The target was an EthD domain-containing protein from Gliiamella's near-namesake genus, properly spelled Gilliamella, and the site was a largely helical patch on its surface.

The target's sequence was: MIKLITLVKRKKTLSYQEFEDYWRNHHATLVNSQKEALGIYRYVQSVPLQDKKPGNAMRNSRGAPFFDYDGMAEIWWQSKEKMLNIRTSPEAKKAIQLLLDDENQFVDHSQSLIWYVTERTII

The binder, a nanobody numbered here sequentially along its chain, began as: DVQLVESGGGLVQPGGSLRLSCAASGFTFGSYWMGWFRQAPGKEREFIGSINASGSKAWYAVSEKGRFTISRDNSKNTLYLQMNSLRPEDTAVYYCARIPEVPGAELHLYWGQGTLVTVSS

Structure prediction before any mutation:
């Protein structure tokens, strides 16, 4: 399994409600419609917990800095080969461009963090 | 029960126009984002675009720039797709869909039965 993690910061012109509505409704539907072209195994959107107390306690006890990302997206591929193949066909290239163009409507990429990981299952 | 019924399809000449309608029942129509999809023969279903619950704004897949307009009338529980400058490549079955509040697997989208649009001289 290869996973792409994105910590998402919304564009300054959007309220959180506008961002969350677009992300949940339009962007999620677009990603789902492109899953076969991109070989996506799983896609998950994570939103901040409304109760901030537990998170503040965790950060304070560790001396971790404050942050205010608007959400987290996770995309899985079954293998590195499947992930790398997202750039090899006309259908995949079109799908990548559709997703990027849509992200440019609501994501501030300059304030977002993106990286690939592998997973180790402990529990 | 959620029901979505598309209408307005038919045979049209290249360059022509059609307006599709989607009659919705069995849910609070004005509370949901709605979308249009199409499926050409032998091809995968393609997302056309969506419109927010109030109908104040619609968003489109890049490939459909400027020819298609999504609108809705919440007082009539009806979703619309205006298609202009039609091309043979637009020949497909067109579906409206209710977009779920928490998107999951594709089986959670509610679909109509579709309306056939044929663009041919």
């Amino acid at each position: 399994m290869i996973k792409l993690i994105t910590l998402v910061k919304r564009k300054k012109t959007l309220s959180y409600q506008e961002f969350e509505d677009y992300w949940r409704n339009h962007h999620a539907t677009l990603v789902n419609s492109q899953k076969e072209a991109l070989g996506i195994y799983r896609y998950v959107q994570s939103v901040p917990l409304q109760d901030k107390k537990p998170g503040n306690a965790m950060r304070n006890s560790r001396g971790a800095p404050f942050f205010d990302y608007d959400g987290m997206a996770e995309i899985w591929w079954q293998s590195k080969e499947k992930m790398l193949n997202i750039r090899t066909s006309p259908e995949a290239k079109k799908a990548i461009q559709l997703l990027l163009d849509d992200e440019n409507q609501f994501v501030d990429h300059s304030q977002s963090l993106i990286w690939y990981v592998t997973e180790r299952t402990i529990i | 029960d959620v029901q979505l019924v598309e209408s307005g399809g038919g045979l049209v000449q290249p360059g022509g126009s059609l307006r599709l309608s989607c009659a919705a029942s069995g849910f609070t129509f004005g509370s949901y984002w709605m979308g249009w999809f199409r499926q050409a023969p032998g091809k995968e279903r393609e997302f056309i675009g969506s419109i927010n619950a109030s109908g104040s704004k619609a968003w489109y897949a890049v490939s459909e720039k400027g020819r298609f307009t999504i609108s809705r009338d919440n007082s009539k529980n009806t979703l619309y797709l205006q298609m202009n400058s039609l091309r043979p490549e637009d020949t497909a079955v067109y579906y409206c869909a209710r977009i779920p509040e928490v998107p999951g697997a594709e089986l959670h989208l509610y679909w109509g039965q579709g309306t056939l649009v044929t663009v041919s001289s």

All structures were models, and whether a change strengthened, weakened or maintained binding was decided by computation, without measurement.

At the start, the binder's three loops, CDR1 to CDR3, met the target between Asp21 and His26. From the binder's framework, Phe37 touched target Thr29, and Phe47 lay against target His26, Thr29 and Leu30. Each trial altered the best design so far, the incumbent, and was compared with it.

The first trial made the replacement Leu109Ile in CDR3, where the leucine had no lasting contact with the target. Predicted binding was far weaker. The variant could not be placed reliably on the target, and the contacts did not explain why.

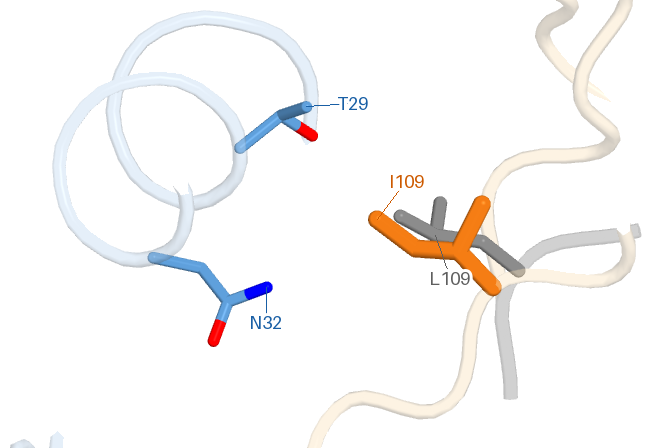
Leu109Ile near target Thr29 and Asn32, with the old side chain in gray, the new one in orange and target residues in blue. In every panel, a dashed line is a polar contact in that particular model; the discussion ignores those that don't recur across predictions.

The second trial combined Trp33Asn in CDR1 with Ser50Asn in CDR2. The tryptophan had rested against target Asp21, Tyr22, Asn25 and His26, while the serine hydrogen-bonded to that histidine. Predicted affinity fell sharply, and no dependable complex emerged. Losing the broad aromatic surface was a plausible cause, although the effects of the two replacements could not be separated.

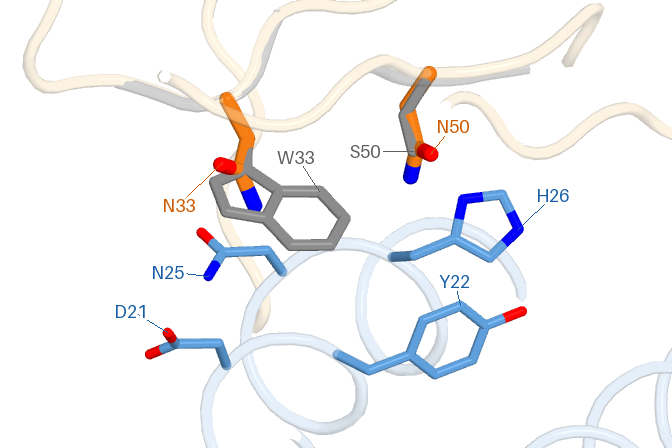
Trp33Asn and Ser50Asn, laid onto the earlier pose, with target Asp21, Tyr22, Asn25 and His26.

The third trial changed the same tryptophan alone, with Trp33Glu. This was predicted to impair binding severely, and the binder's position became uncertain. Glutamate probably could not cover the surface that the large ring had covered, and it would also have brought a negative charge close to target Asp21.

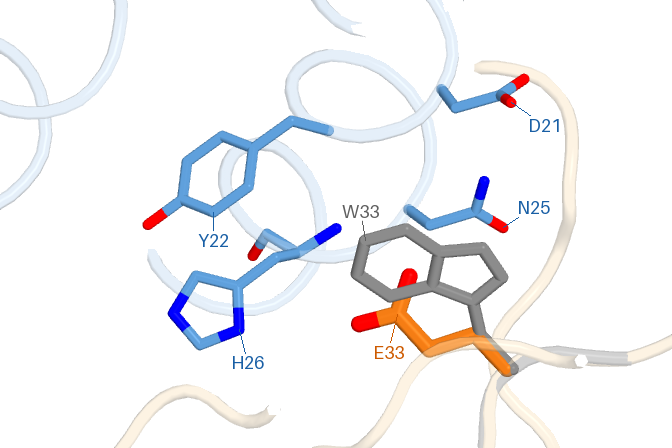
Trp33Glu, laid onto the earlier pose, with target Asp21, Tyr22, Asn25 and His26.

The fourth trial introduced Ile99Glu in CDR3, where the isoleucine had leaned on target Asn25. The variant was far inferior by the score and had no trustworthy placement. A charged group is costly to remove from water, which may have made glutamate a poor substitute for a hydrocarbon side chain at the interface.

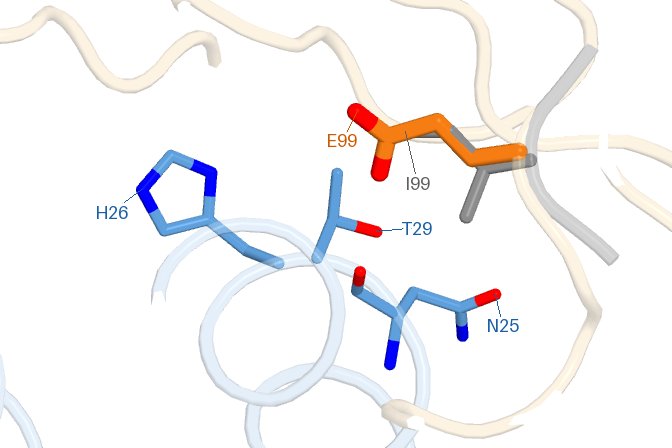
Ile99Glu, laid onto the earlier pose, beside target Asn25, His26 and Thr29.

The fifth trial paired Glu101Asn with Val102Thr in CDR3. The glutamate's backbone had hydrogen-bonded to target Arg24, which the valine only grazed. Predicted binding was stronger, and both replacements entered the incumbent. Binder Asn101 now just brushed that arginine, and Thr102 had no persistent partner. Binder Trp33 also lost its contact with target Tyr22, as did binder Pro103 with target Arg24. These sparser contacts did not account for the gain, and this trial alone could credit neither replacement.

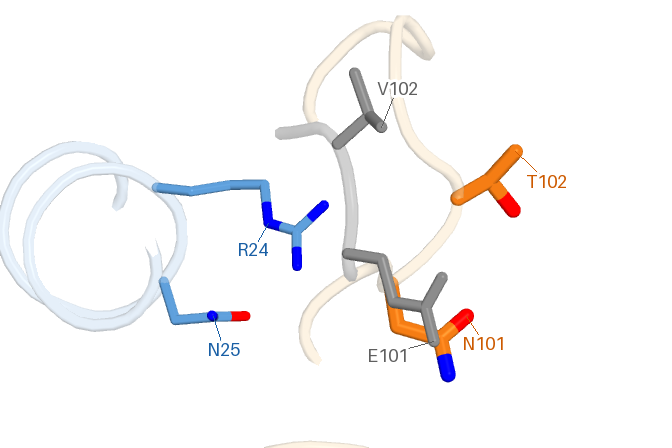
Glu101Asn and Val102Thr beside target Arg24 and Asn25.

The sixth trial made Trp59Tyr in CDR2, where the tryptophan had lain against target Tyr22 and His26. Predicted affinity rose, and the tyrosine was carried forward. It touched the same target residues, so the smaller ring may simply have fitted more comfortably, though the contacts gave no clear reason.

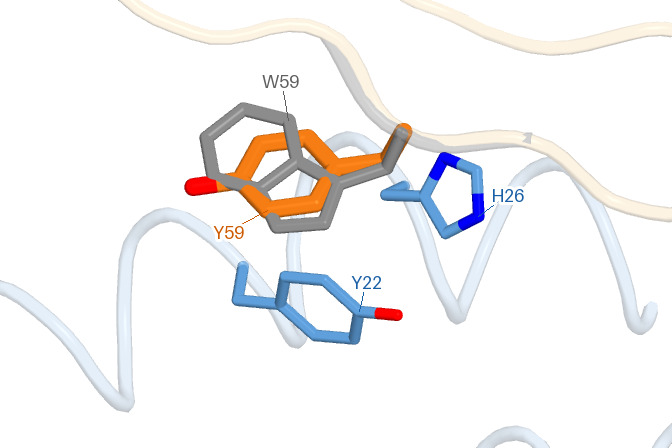
Trp59Tyr with target Tyr22 and His26.

The seventh trial tested Leu109Lys. In the incumbent, this CDR3 leucine now lightly touched target Thr29 and Asn32. The modelled interface deteriorated. Lysine kept no regular contact with the target, which suggested that a flexible, charged side chain suited this edge of the site less well than leucine did.

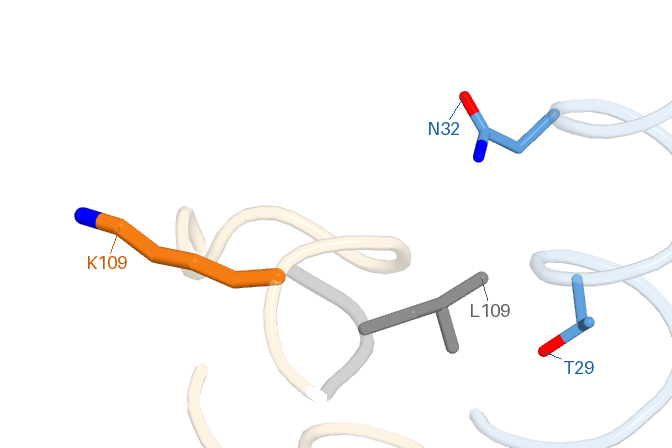
Leu109Lys near target Thr29 and Asn32.

The eighth trial joined Trp33Phe to Ile99Asn. At this stage the binder's tryptophan touched target Asp21 and Asn25, and its isoleucine also met Asn25. Predicted binding was much weaker, with no convincing arrangement of the two proteins. A smaller ring and a more polar side chain may together have undone the packing around target Asn25, but neither could be blamed individually.

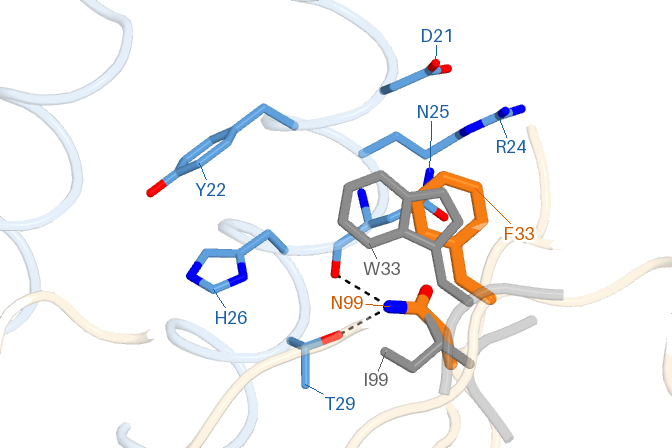
Trp33Phe and Ile99Asn among target Asp21, Tyr22, Arg24, Asn25, His26 and Thr29.

The ninth trial made Tyr59Arg in CDR2 and Leu107Gly in CDR3. The tyrosine had contacted target Tyr22 and His26, and the leucine target Asn32. The pair was predicted to impair binding greatly, and the binding geometry was left unresolved. Arginine added a charge, while glycine removed a side chain and probably loosened the loop; either could have been responsible.

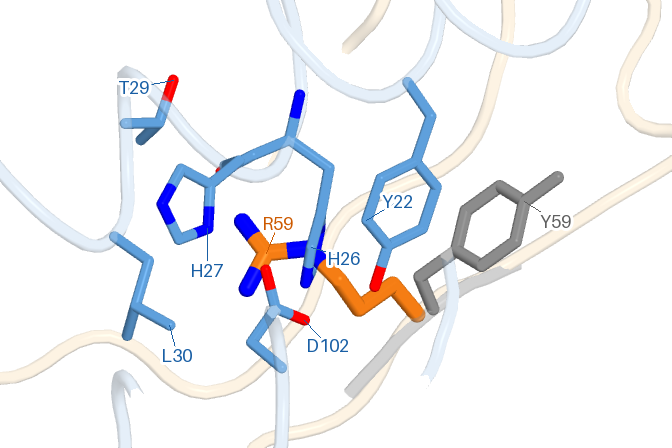
Tyr59Arg, laid onto the earlier pose, with target residues including Tyr22, His26 and Leu30.

The tenth trial, Ile99Phe, put an aromatic ring where the isoleucine had met target Asn25. Predicted affinity fell steeply. The binder shifted, and the new ring lay against target His26, Thr29 and Leu30. Binder Trp33 gained a hydrogen bond to target Asp21 and contacts with Tyr22 and His26, but framework Phe37 lost target Thr29, and framework Phe47 lost target His26 and Thr29. The bulkier residue seemed to have displaced the framework rings from their part of the helix.

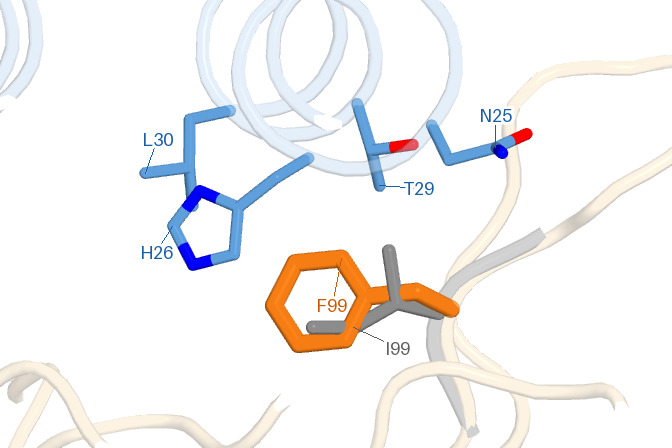
Ile99Phe, with the old binder laid onto the new pose, beside target Asn25, His26, Thr29 and Leu30.

The eleventh trial, Tyr59Ala, removed the CDR2 ring that touched target Tyr22 and His26. Predicted binding was essentially unchanged, and the incumbent kept its tyrosine. Alanine still reached both residues, while binder Trp33 gained contacts with them and a hydrogen bond to target Asp21. A ring at position 59 therefore appeared dispensable, perhaps because the tryptophan could compensate.

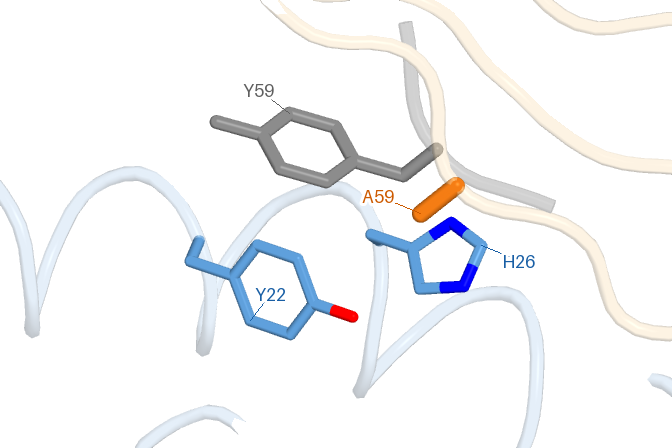
Tyr59Ala with target Tyr22 and His26.

The twelfth trial returned to the binder's isoleucine beside target Asn25, with Ile99Lys. The variant was far inferior by the score, and its orientation on the target remained doubtful. Both a negative and a positive side chain had now fared badly here, so the likely difficulty was burying a charge of either sign in place of compact nonpolar packing.

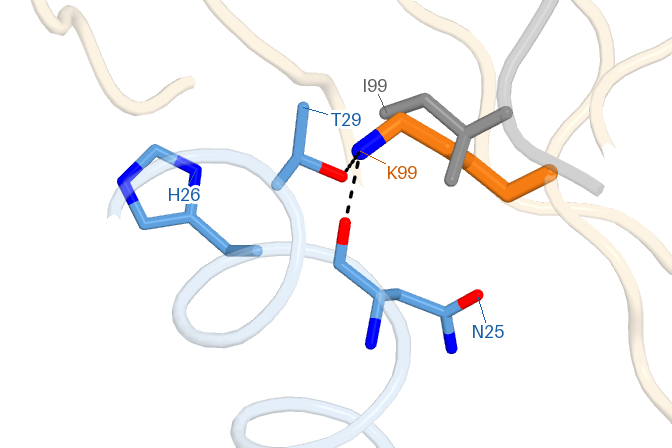
Ile99Lys beside target Asn25, His26 and Thr29.

The thirteenth trial repeated Leu109Ile on the current incumbent, whose leucine skimmed target Thr29 and Asn32. Predicted binding was weaker. Isoleucine made the same faint contacts, leaving the loss unexplained by the interface. Since it had been disfavored in two backgrounds, its branching close to the backbone may have suited the loop poorly.

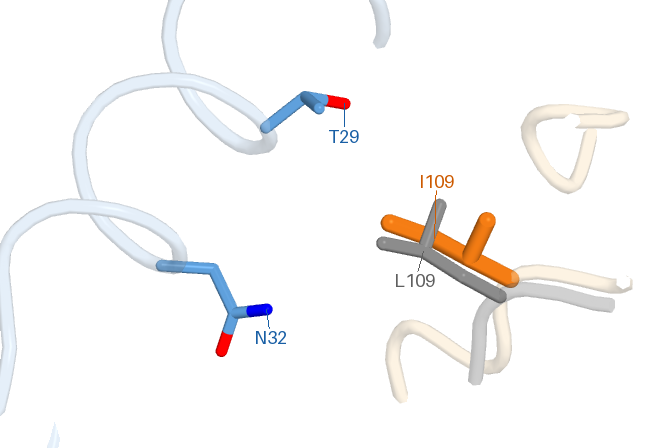
Leu109Ile with target Thr29 and Asn32.

The fourteenth trial made Thr102Gln at a CDR3 position that had no stable partner on the target. Predicted affinity held about level, and threonine stayed. The longer glutamine just reached target Arg24, a touch apparently too slight to matter.

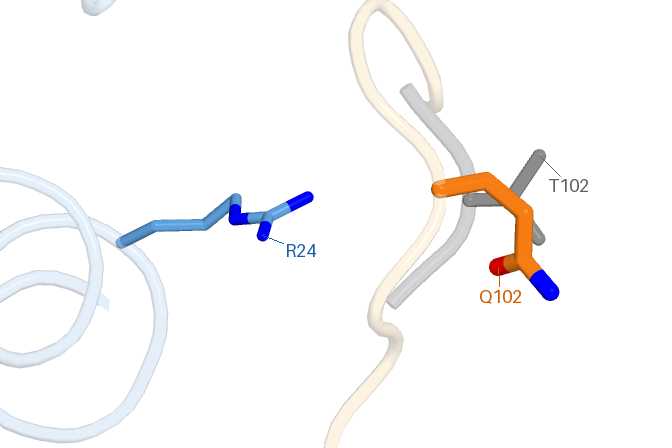
Thr102Gln near target Arg24.

The fifteenth trial combined Tyr59Ala with Thr102Asn. The tyrosine had sat against target Tyr22 and His26, while the threonine made no consistent contact. The variant was comparable by the score, so the incumbent remained. Alanine retained the tyrosine's partners, and asparagine grazed target Arg24. Binder Trp33 again gained a hydrogen bond to target Asp21 and contacts with Tyr22 and His26. Both replacements thus seemed tolerable together.

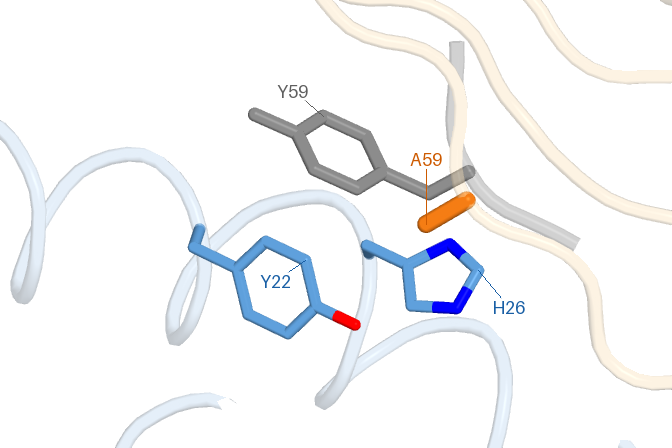
Tyr59Ala beside target Tyr22 and His26.

The sixteenth trial introduced Pro100Thr in CDR3, where the proline had made glancing contact with target Asn25. The modelled interface improved, and this variant became the incumbent. Threonine itself had no sustained contact, but binder Trp33 gained the hydrogen bond to target Asp21 and settled against Tyr22 and His26. Releasing proline's backbone constraint may have let the loops seat better. The tryptophan's gains were probably only part of the explanation, since they had also appeared in variants that did not improve.

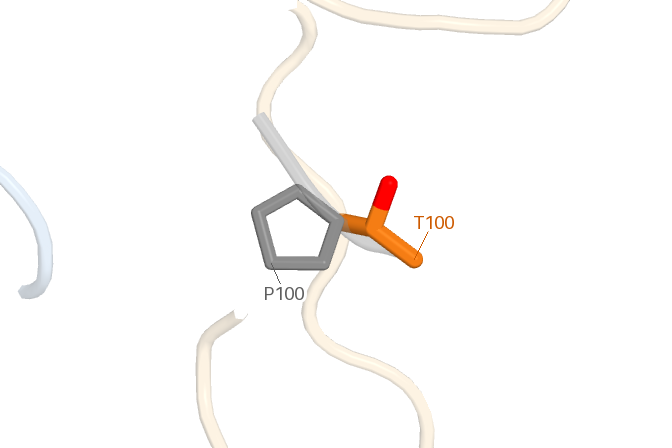
Pro100Thr, with no target residue close enough to be drawn.

The seventeenth trial paired Asn52Ser in CDR2 with Ile99Leu. The asparagine had no regular target contact, whereas the isoleucine now touched both Asn25 and Thr29 of the target. Predicted affinity fell. Serine likewise found no partner, and leucine kept only target Asn25. Binder Trp33 lost its hydrogen bond to target Asp21 and its contact with His26, and binder Asn101 lost a hydrogen bond to the backbone of target Arg24. Leucine's different shape could have unsettled these neighbors, although the serine might also have contributed.

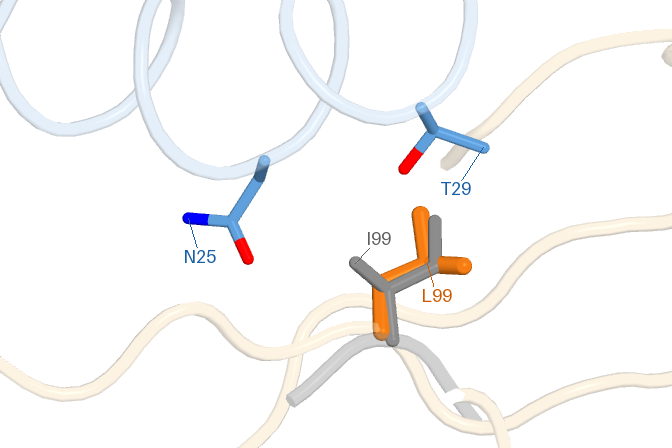
Ile99Leu with target Asn25 and Thr29.

The eighteenth trial made Asn101Glu, restoring the starting residue. In the incumbent, this asparagine lay against target Arg24, hydrogen-bonded to it through its own backbone, and also bonded to the arginine's backbone. The replacement was predicted to impair binding. Glutamate stayed against the arginine and formed a salt bridge, but those hydrogen bonds disappeared. So did the bond from binder Trp33 to target Asp21 and the contact of binder Ile99 with target Thr29. Hydrogen bonds that positioned the loop were apparently worth more here than pairing opposite charges.

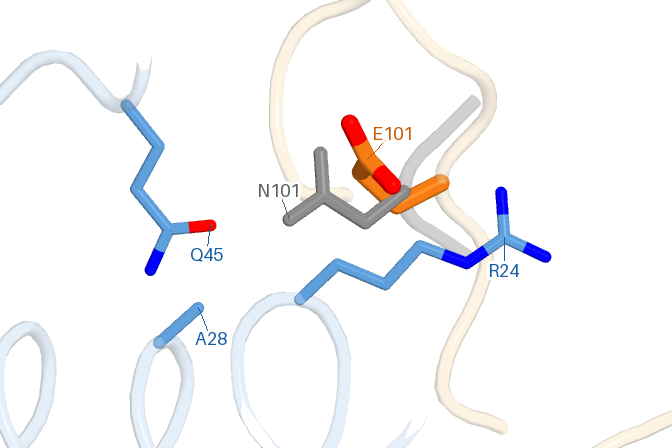
Asn101Glu with target Arg24, Ala28 and Gln45.

The best design overall was therefore the one from the sixteenth trial, carrying Trp59Tyr, Pro100Thr, Glu101Asn and Val102Thr. Its predicted binding was far stronger than that of the start, and its interface was modelled with confidence.

Its sequence was: DVQLVESGGGLVQPGGSLRLSCAASGFTFGSYWMGWFRQAPGKEREFIGSINASGSKAYYAVSEKGRFTISRDNSKNTLYLQMNSLRPEDTAVYYCARITNTPGAELHLYWGQGTLVTVSS

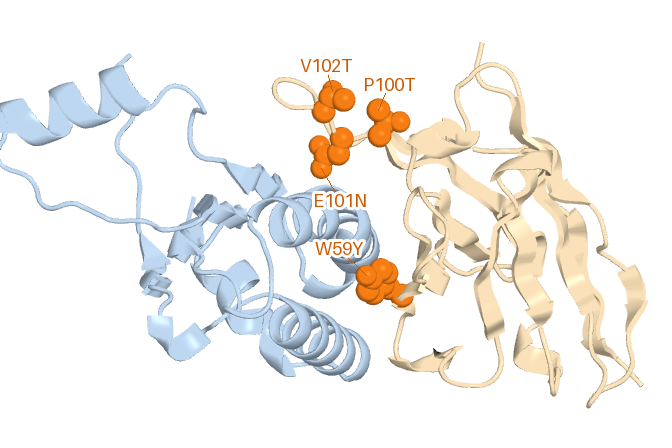
The whole final complex, with the target in pale blue, the binder in pale orange and the side chains that differ from the start as orange spheres.

What did this target want from a binder? The predictions favored a large aromatic residue at position 33 and a compact nonpolar one at 99. Binder Trp33 covered target Asp21, Tyr22, Asn25 and His26 and hydrogen-bonded to the aspartate, while binder Ile99 fitted against target Asn25 and Thr29. Every variant that altered either was inferior by the score. At position 101, the predictions preferred a neutral asparagine hydrogen-bonding with target Arg24, and at 100, threonine over proline.

Around this core, binder Phe37 and Phe47 met the target helix near Thr29, binder Ser50 hydrogen-bonded to target His26, and binder Val62 and Leu107 touched target Leu98 and Asn32, respectively. None of these was replaced alone, so their individual worth remained open. There was more latitude at binder position 59, where tyrosine surpassed tryptophan and alanine did about as well as tyrosine, and at 102, which accepted several neutral polar residues.

The predictions argued against an acidic residue at binder positions 33 and 101, against charge or an aromatic ring at 99, and against exchanging Leu109 for isoleucine or lysine, even though that leucine lay only at the fringe of the interface.